# Fitting a helical minibinder to a bacterial ferritin

The helical surface of this bacterial ferritin poses a problem of mixed chemistry. Leucines and aromatic rings lie among glutamines and side chains of both charges. A binder has to cover the greasy parts without stranding a polar group or forcing like charges together.

Target sequence: MDAQEVCYTREGAISKAIEMETESFSTYQKAYQQIKERRARELAKELALDELEHKYTLEKAFFEETVALHDSGDKEGPTMKLSMLLEDKPLGPNATDQDLMIHSIHEEKRAVDFYKAMATQCVGAPMEAMFKRLSKDEESHLARLETLYEDIYMKDM

Starting binder, a minibinder of 65 residues: MSRELRREVASIILEAMFDRGYDEDEVAELLKRKGYPDSVVNALYDADPFGYQLIQEIKRQVLAQ

This is the structural model for those sequences.
């Protein structure tokens, strides 16, 4: 959804964001069901819950014209740009834990880019502040996934 | 409902319905046994966006299997 030069109305931007958060929840819920590696499975659950909270925030903004922003408690280290190094393949019925984590890394990168675009291109305050916060949350998700991926699959390097 | 309470309840719902196969009534009973007030339990059946949408999303995933 990034790189599109589409100017959204407030309702259009929030509606599109809700669609994206719903897809992200589905991705993490599927990962929670299928991943056997315990740390990755628990991270998937945490991220699924975060995406539901994002959806709640967006729906509340849509219907109430209020934005409740909170400080993220997660301060993660810099991202490793693994989406540039790892190929995102279509997930089949035999997707491994590693395949699901790579897919999740790509999904988070797309989410970061989407919210950055929404914050800067088509909306004003307070929608801009909301999308900036959501982008920061997705950057934190990306960093957590990348750190765990490195620890599980790249540690002997 | 505070963010922490929403997250706590959502975690219980996700585990109960997804790992254990509970239906909505079983989740409601579980929440009652855990001591949550009626306002939290009743959110499962109302248009409370967080509780209702979590259950609907979980149901969709179960049916897609």
């Amino acid at each position: 959804m990034d790189a599109q030069e589409v100017c959204y109305t407030r309702e259009g931007a929030i509606s599109k964001a809700i669609e994206m958060e719903t897809e992200s929840f589905s991705t993490y819920q599927k990962a929670y069901q299928q991943i056997k590696e315990r740390r990755a499975r628990e991270l998937a659950k945490e991220l699924a819950l975060d995406e539901l909270e994002h959806k709640y925030t967006l729906e509340k903004a849509f219907f109430e014209e209020t934005v409740a922003l909170h400080d993220s408690g997660d301060k993660e280290g810099p991202t490793m740009k693994l989406s540039m190094l790892l190929e995102d393949k279509p997930l089949g019925p035999n997707a491994t834990d590693q395949d699901l984590m790579i897919h999740s890394i790509h999904e988070e990168k797309r989410a970061v880019d989407f919210y950055k675009a929404m914050a800067t291109q088509c909306v004003g305050a307070p929608m801009e502040a909301m999308f900036k916060r959501l982008s920061k949350d997705e950057e934190s998700h990306l960093a957590r996934l990348e750190t765990l991926y490195e620890d599980i699959y790249m540690k002997d390097m | 409902m505070s963010r922490e309470l929403r997250r706590e309840v959502a975690s219980i719902i996700l585990e109960a319905m997804f790992d254990r196969g509970y239906d909505e009534d079983e989740v409601a009973e579980l929440l009652k046994r855990k001591g949550y007030p009626d306002s939290v339990v009743n959110a499962l059946y109302d248009a409370d966006p967080f509780g209702y949408q979590l259950i609907q999303e979980i149901k969709r995933q179960v049916l897609a299997q």

All the structures here are computed, and each effect on binding is a judgment drawn from a predicted interface rather than a measurement.

The binder meets the target mainly through its first and fourth helices. Every substitution is made in the binder, and each trial is compared with the current lead, the best design up to that point. Initially this is the starting sequence.

## Trial 1: Q65Y

Binder Q65, the last residue of the chain, hydrogen-bonds to target Q33. Set against the current lead, Q65Y is predicted to be about equivalent.

The tyrosine finds no lasting partner. Chain ends tend to be mobile, so the lost hydrogen bond was probably worth little. The lead is unchanged.

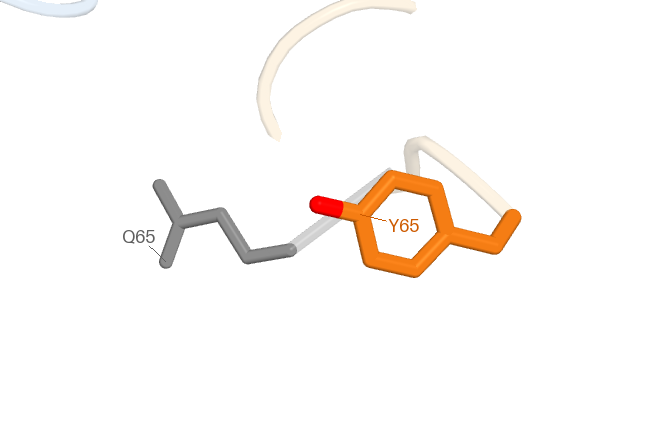
Q65Y, with the old binder laid onto the new pose and no target residue near enough to draw; close-ups show the old side chain in gray, the new one in orange and target residues in blue. Only one of the repeated predictions is pictured each time, with dashes for its possible hydrogen bonds; the text follows the consensus of the predictions, so the two can differ.

## Trial 2: L14I, E15S and Q65L

On the first helix, binder L14 rests against target Y32 and binder E15 forms a salt bridge with target K45. Terminal Q65 bonds to target Q33. With L14I, E15S and Q65L, predicted binding holds roughly steady.

Binder I14 touches target Y32, K45 and L49, and S15 hydrogen-bonds to target Y32 and K45, while L65 makes no stable contact. The new contacts may offset the lost salt bridge, though the separate effects cannot be resolved. None of these substitutions is kept.

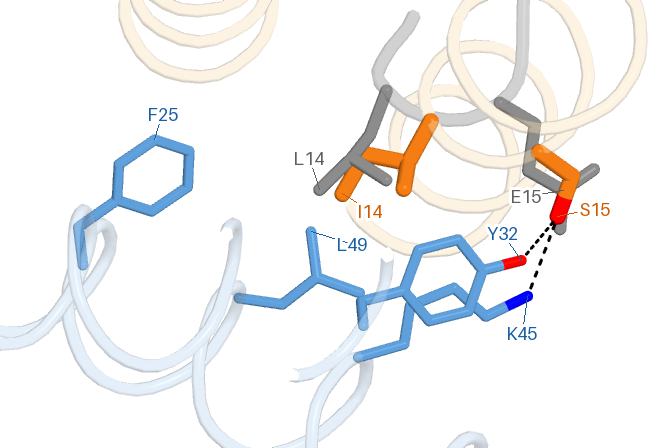
L14I and E15S, with target F25, Y32, K45 and L49.

## Trial 3: Q53E

Binder Q53, on the fourth helix, hydrogen-bonds to target E59. In the model, Q53E makes binding little different.

The new glutamate forms a salt bridge with target K55 but also lies near the negative charge of target E59. Attraction and repulsion plausibly cancel, a common hazard where opposite charges are neighbors. The lead keeps Q53.

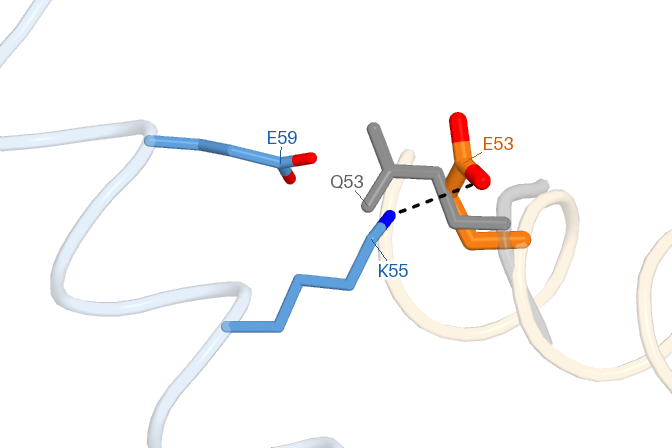
Q53E, with target K55 and E59.

## Trial 4: R6K, A10L and S11D

These positions all lie on the first helix. Binder R6 pairs with target E53 and leans on target Y56, A10 grazes target L49, and S11 hydrogen-bonds to target K45. The combination of R6K, A10L and S11D is likely a wash.

The binder adopts a different pose, in which none of the new side chains holds a contact. A similar outcome from another arrangement says little about these positions in the original one. The lead stays as it is.

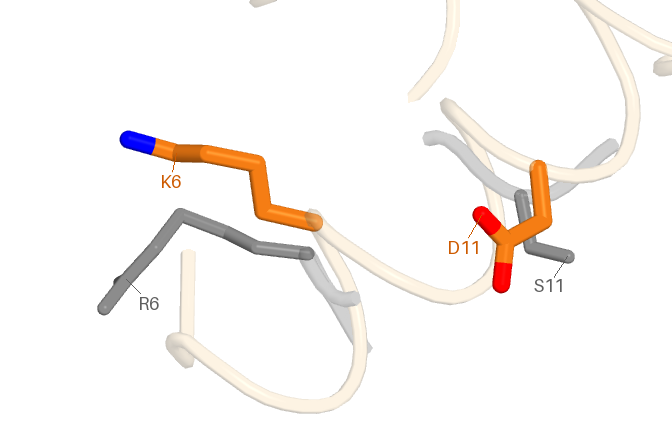
R6K and S11D, with the old binder laid onto the new pose and no target residue near enough to draw.

## Trial 5: Q61N

Binder Q61, late in the fourth helix, lies against target S26 and Q29 and hydrogen-bonds to S26. It is shortened by Q61N, and the computed outcome for binding is no real change.

Asparagine preserves those contacts and adds a hydrogen bond to target Q29. Either amide seems to suit this polar patch, and the extra bond may merely replace one to water. Q61 remains.

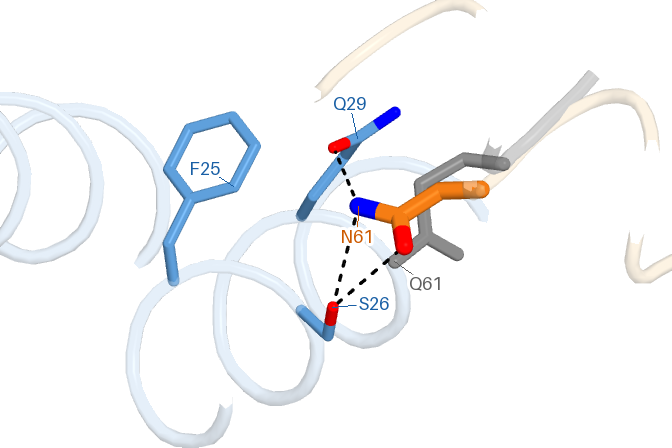
Q61N, with target F25, S26 and Q29.

## Trial 6: R6D, E15R and D19E

Binder R6, E15 and D19 form salt bridges with target E53, K45 and R41, respectively. R6 also touches target Y56, and D19 contacts and hydrogen-bonds to target Y32. The mutant carrying R6D, E15R and D19E is expected to bind less avidly than the current lead.

The model cannot place this variant reliably, so its contacts are unknown. In the old pose, R6D and E15R would each turn an attraction into a repulsion. That is a plausible cause, but no single substitution can be blamed, and all are dropped.

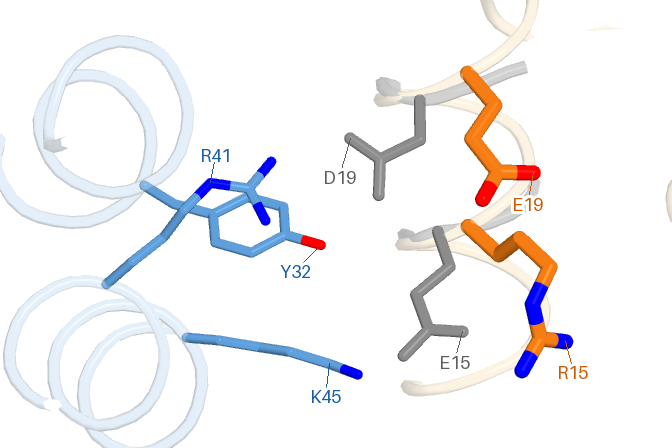
D19E and E15R, with the variant laid onto the earlier design's pose beside target Y32, R41 and K45.

## Trial 7: S11G

The hydroxyl of binder S11 hydrogen-bonds to target K45. Compared with the current lead, S11G comes out about level in the prediction.

Glycine only brushes target K45 and L49. The serine's bond appears dispensable, perhaps because binder E15 also serves as a partner for that lysine. The lead retains S11.

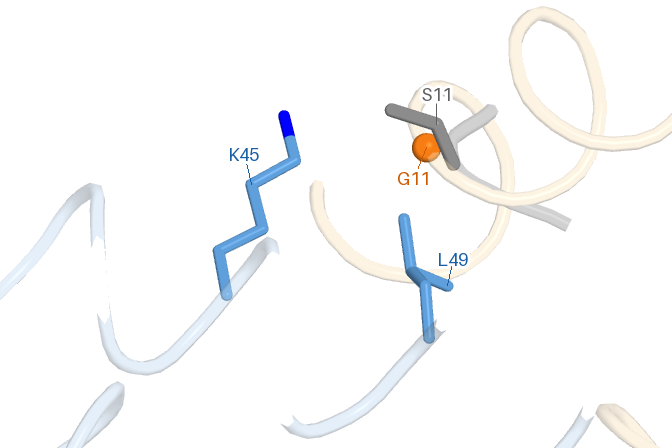
S11G, with target K45 and L49.

## Trial 8: Q65F

This trial returns to binder Q65 and its hydrogen bond with target Q33. With Q65F, modelled binding stays much the same.

The ring forms no persistent contact, although binder L14 now touches target K45. Tyrosine, leucine and phenylalanine have all gone without a partner here, suggesting that the terminus has no hydrophobic niche within easy reach. The substitution is not adopted.

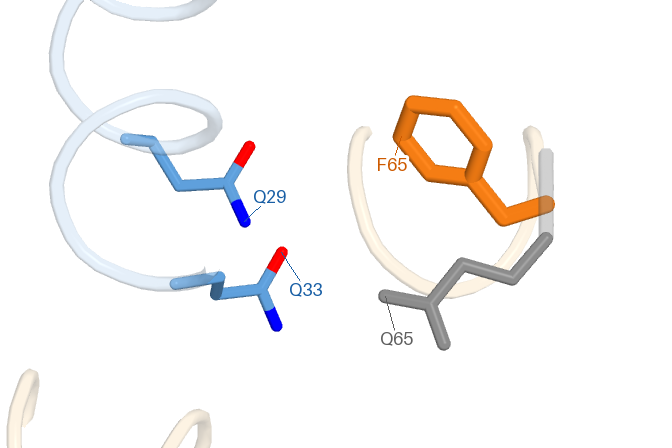
Q65F, with target Q29 and Q33.

## Trial 9: R60Y

Binder R60 sits on the fourth helix without a regular partner on the target. R60Y makes no appreciable difference to predicted binding.

Tyrosine is just as unengaged, and a new hydrogen bond between binder Q65 and target Q29 brings no evident benefit. Position 60 probably lies too far to the side to matter much. The starting sequence is still the lead.

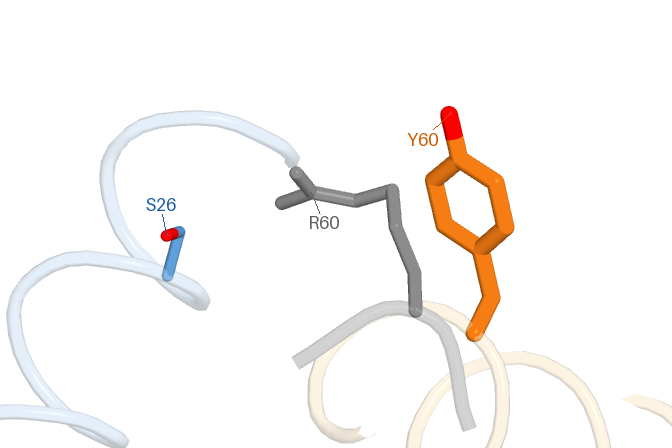
R60Y, with target S26.

## Trial 10: L14F, F50Y and Q53R

Binder L14 touches target Y32, binder F50 lies across target L52, E53 and Y56, and binder Q53 hydrogen-bonds to target E59. Together, L14F, F50Y and Q53R are likely a large improvement.

The F14 ring settles among target F25, Q29, Y32, K45, A48 and L49, a pocket lined by rings, aliphatic groups and the carbon stems of polar side chains. Binder R53 lies against target Y56 and forms a salt bridge with target E59. Meanwhile, binder Y50 has no consistent contact, and the hydrogen bonds from binder Q61 to target S26 and from binder Q65 to target Q33 disappear.

Filling the pocket is an attractive explanation, as is the new charge pair, but the trial does not separate them. All three substitutions enter the new lead.

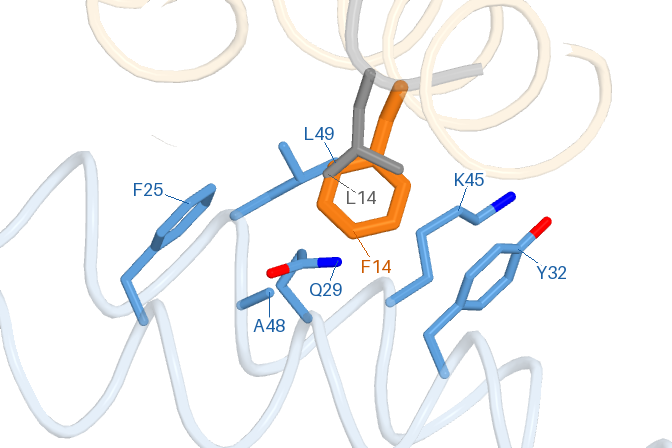
L14F, with target F25, Q29, Y32, K45, A48 and L49.

## Trial 11: P49G

Binder P49, in the loop just before the fourth helix, makes only glancing contact with target Y56. When it is changed by P49G, the predicted outcome for binding is an improvement.

Glycine itself stays clear of the target. Elsewhere, binder L54 gains contact with target L49 and binder Q61 again touches and hydrogen-bonds to target S26, while a backbone hydrogen bond between binder F18 and target Q33 is lost. Removing proline's rigid ring may let the fourth helix seat itself more comfortably. P49G is carried forward.

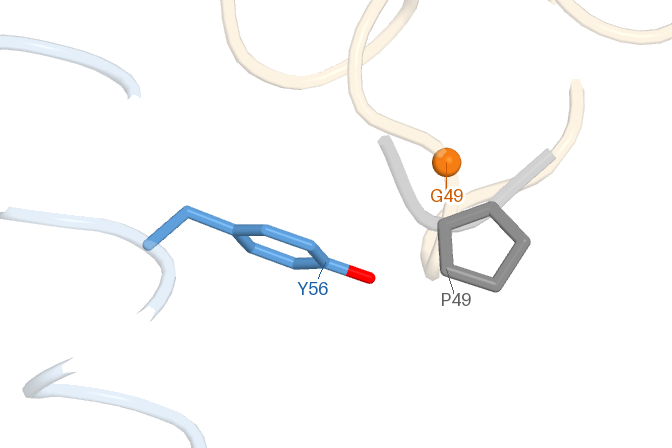
P49G, with target Y56.

## Trial 12: F14Y

Binder F14 occupies the pocket formed by target F25, Q29, Y32, K45, A48 and L49. The F14Y mutant should, by the model's account, bind far less avidly than the current lead.

The pose changes, and Y14 keeps only target K45, which it touches and hydrogen-bonds to. The pocket has accommodated leucine, isoleucine and phenylalanine, so the likely trouble is the hydroxyl, which lengthens the side chain and is costly to bury without a partner. F14 stays.

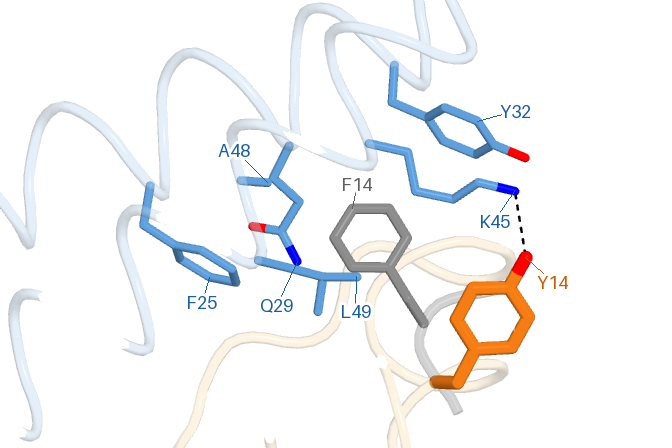
F14Y, with target F25, Q29, Y32, K45, A48 and L49.

## Trial 13: R3Q, D48E and E57K

In the current lead, binder R3 forms a salt bridge with target E53, and loop residue D48 skims target Y56. Binder E57 lies against target F25 and L52 while pairing with target K55. Measured against that lead by prediction alone, the set R3Q, D48E and E57K is far worse.

Binder Q3 touches target E53 and H70 without a salt bridge, and E48 has no firm contact. Binder K57 still touches target L52 but leaves F25 and puts a positive charge beside target K55. Binder A10 and L54 both lose target L49, although binder F18 gains contact with target Y32 and a backbone bond to Q33. The charge reversal is a natural suspect, but the blame may be shared. The set is discarded.

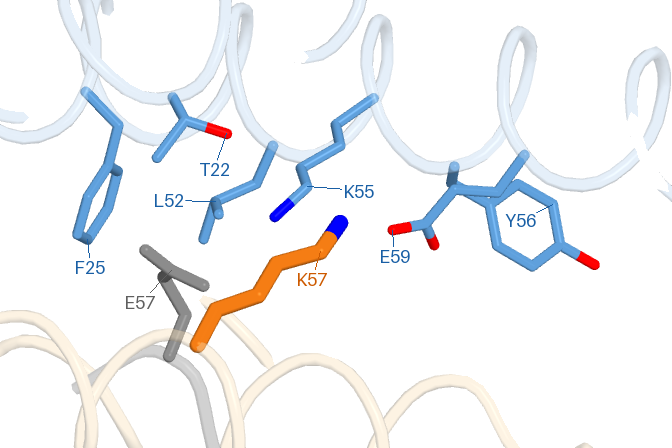
E57K, with target T22, F25, L52, K55, Y56 and E59.

## Trial 14: L54N

Binder L54, on the fourth helix, nestles against target L49 and L52. With L54N, binding is predicted to weaken.

Asparagine holds neither leucine, and the pose shifts. Binder A10 loses target L49 and binder Y50 loses target E53, while binder R3 and R6 make new contacts with target E53 and Y56, respectively. An amide is close to leucine in size but prefers water, which probably makes it a poor cover for this greasy patch. The lead keeps L54.

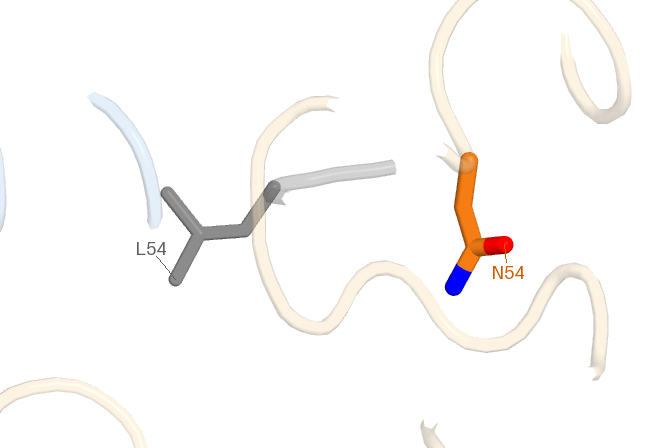
L54N, with the old binder laid onto the new pose and no target residue near enough to draw.

## Trial 15: F18Y

Binder F18, one helical turn beyond F14, rests on target Q29 and Q33. F18Y makes computed binding stronger.

Tyrosine keeps both contacts, adds target Y32 and hydrogen-bonds to target Q29. Binder Q61 gains a hydrogen bond to the same glutamine. The added hydroxyl is the same as in trial 12, but here the surroundings are more polar and can probably satisfy it without displacing the ring. F18Y joins the lead.

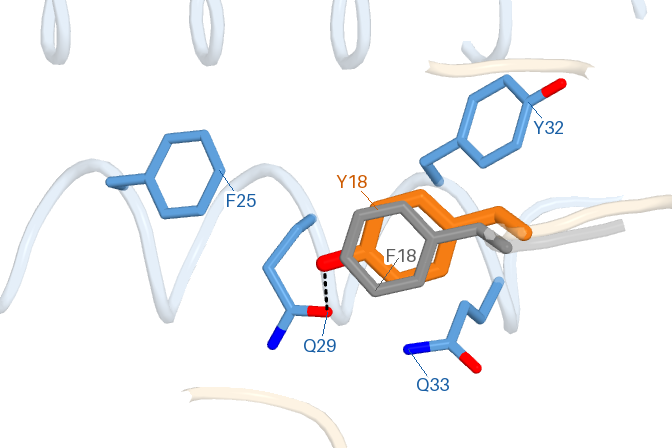
F18Y, with target F25, Q29, Y32 and Q33.

## Trial 16: I58M

Binder I58, on the fourth helix, is only in light contact with target F25. I58M is likely a major setback.

Methionine merely grazes target F25 and L52. Binder Y50 gains target Y56, but binder R7 loses its salt bridge with target E53, binder L54 loses target L49, and binder Q61 loses its bond to target Q29. The contacts at position 58 do not explain so large an effect. The branched isoleucine may help hold the binder's helices in register, and it is retained.

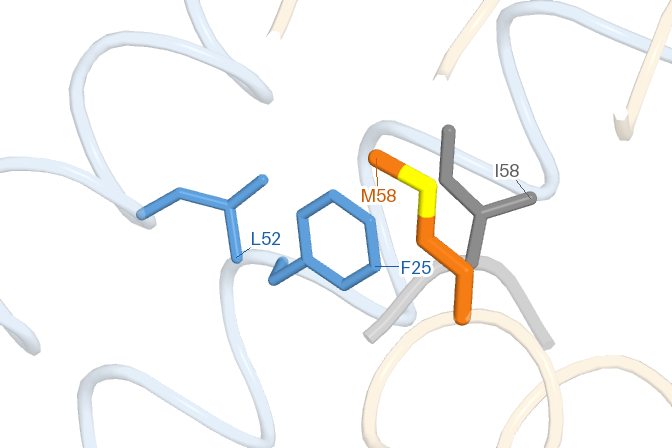
I58M, with target F25 and L52.

## Trial 17: R7K, D19Y and L54I

Binder R7 forms salt bridges with target D50 and E53, hydrogen-bonds to the backbone of target E46 and lies along target L49. Binder D19 engages target Y32 and R41, and binder L54 covers target L49 and L52. When R7K, D19Y and L54I are made together, the modelled outcome is a steep decline in binding.

Binder K7 keeps only target D50, Y19 finds no steady partner, and I54 keeps only target L52. Binder R3 loses target E53 and A10 loses target L49, while binder R6 and Y50 pick up target Y56. Lysine cannot spread hydrogen bonds as arginine does, tyrosine lacks aspartate's charge, and isoleucine branches differently from leucine. Any of these could contribute, and none is kept.

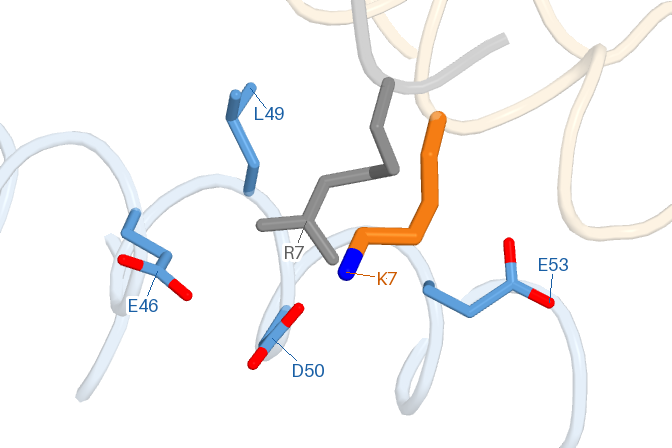
R7K, with target E46, L49, D50 and E53.

## The resulting design

The best design is the lead from trial 15, which carries L14F, F18Y, P49G, F50Y and Q53R. Its interface is confidently modelled, and it is predicted to bind far better than the starting sequence.

Final sequence: MSRELRREVASIIFEAMYDRGYDEDEVAELLKRKGYPDSVVNALYDADGYGYRLIQEIKRQVLAQ

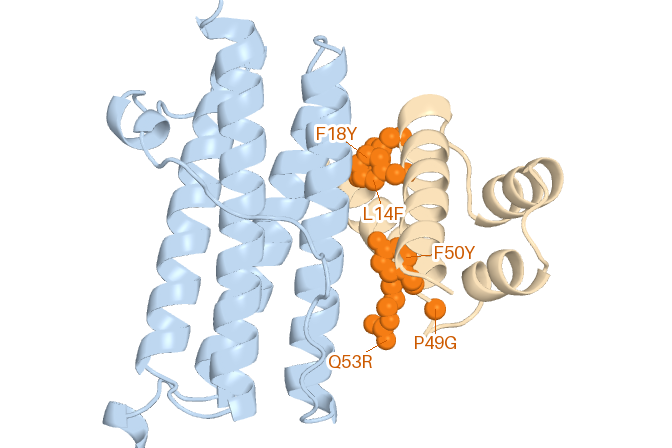
The whole final complex, with the target in pale blue, the binder in pale orange and the side chains that differ from the start as orange spheres.

## What this target wants from a binder

The predictions favor a nonpolar center with matched polar groups around it. Binder position 14 suits phenylalanine, which fills the pocket among target F25, Y32, A48 and L49. Position 54 suits leucine against target L49 and L52, and position 18 suits tyrosine beside target Q29. Glycine at 49 and isoleucine at 58 are favored despite little direct contact, perhaps for their effects on the binder's shape.

Around that center, the favored design presents R3, R6 and R7 to target E53, with R7 also reaching target D50. Binder E15, D19 and E57 answer target K45, R41 and K55. Evidence for these pairs comes from combined substitutions, so their individual worth is uncertain. The same holds for binder Y50 and R53, which end up against target E53 and Y56. Either amide serves at binder position 61, and positions 11, 60 and 65 look tolerant of the changes tried.

The predictions argue against a hydroxyl on the ring at 14, an amide at 54, methionine at 58, and sets of substitutions that reverse or strip away the matched charges.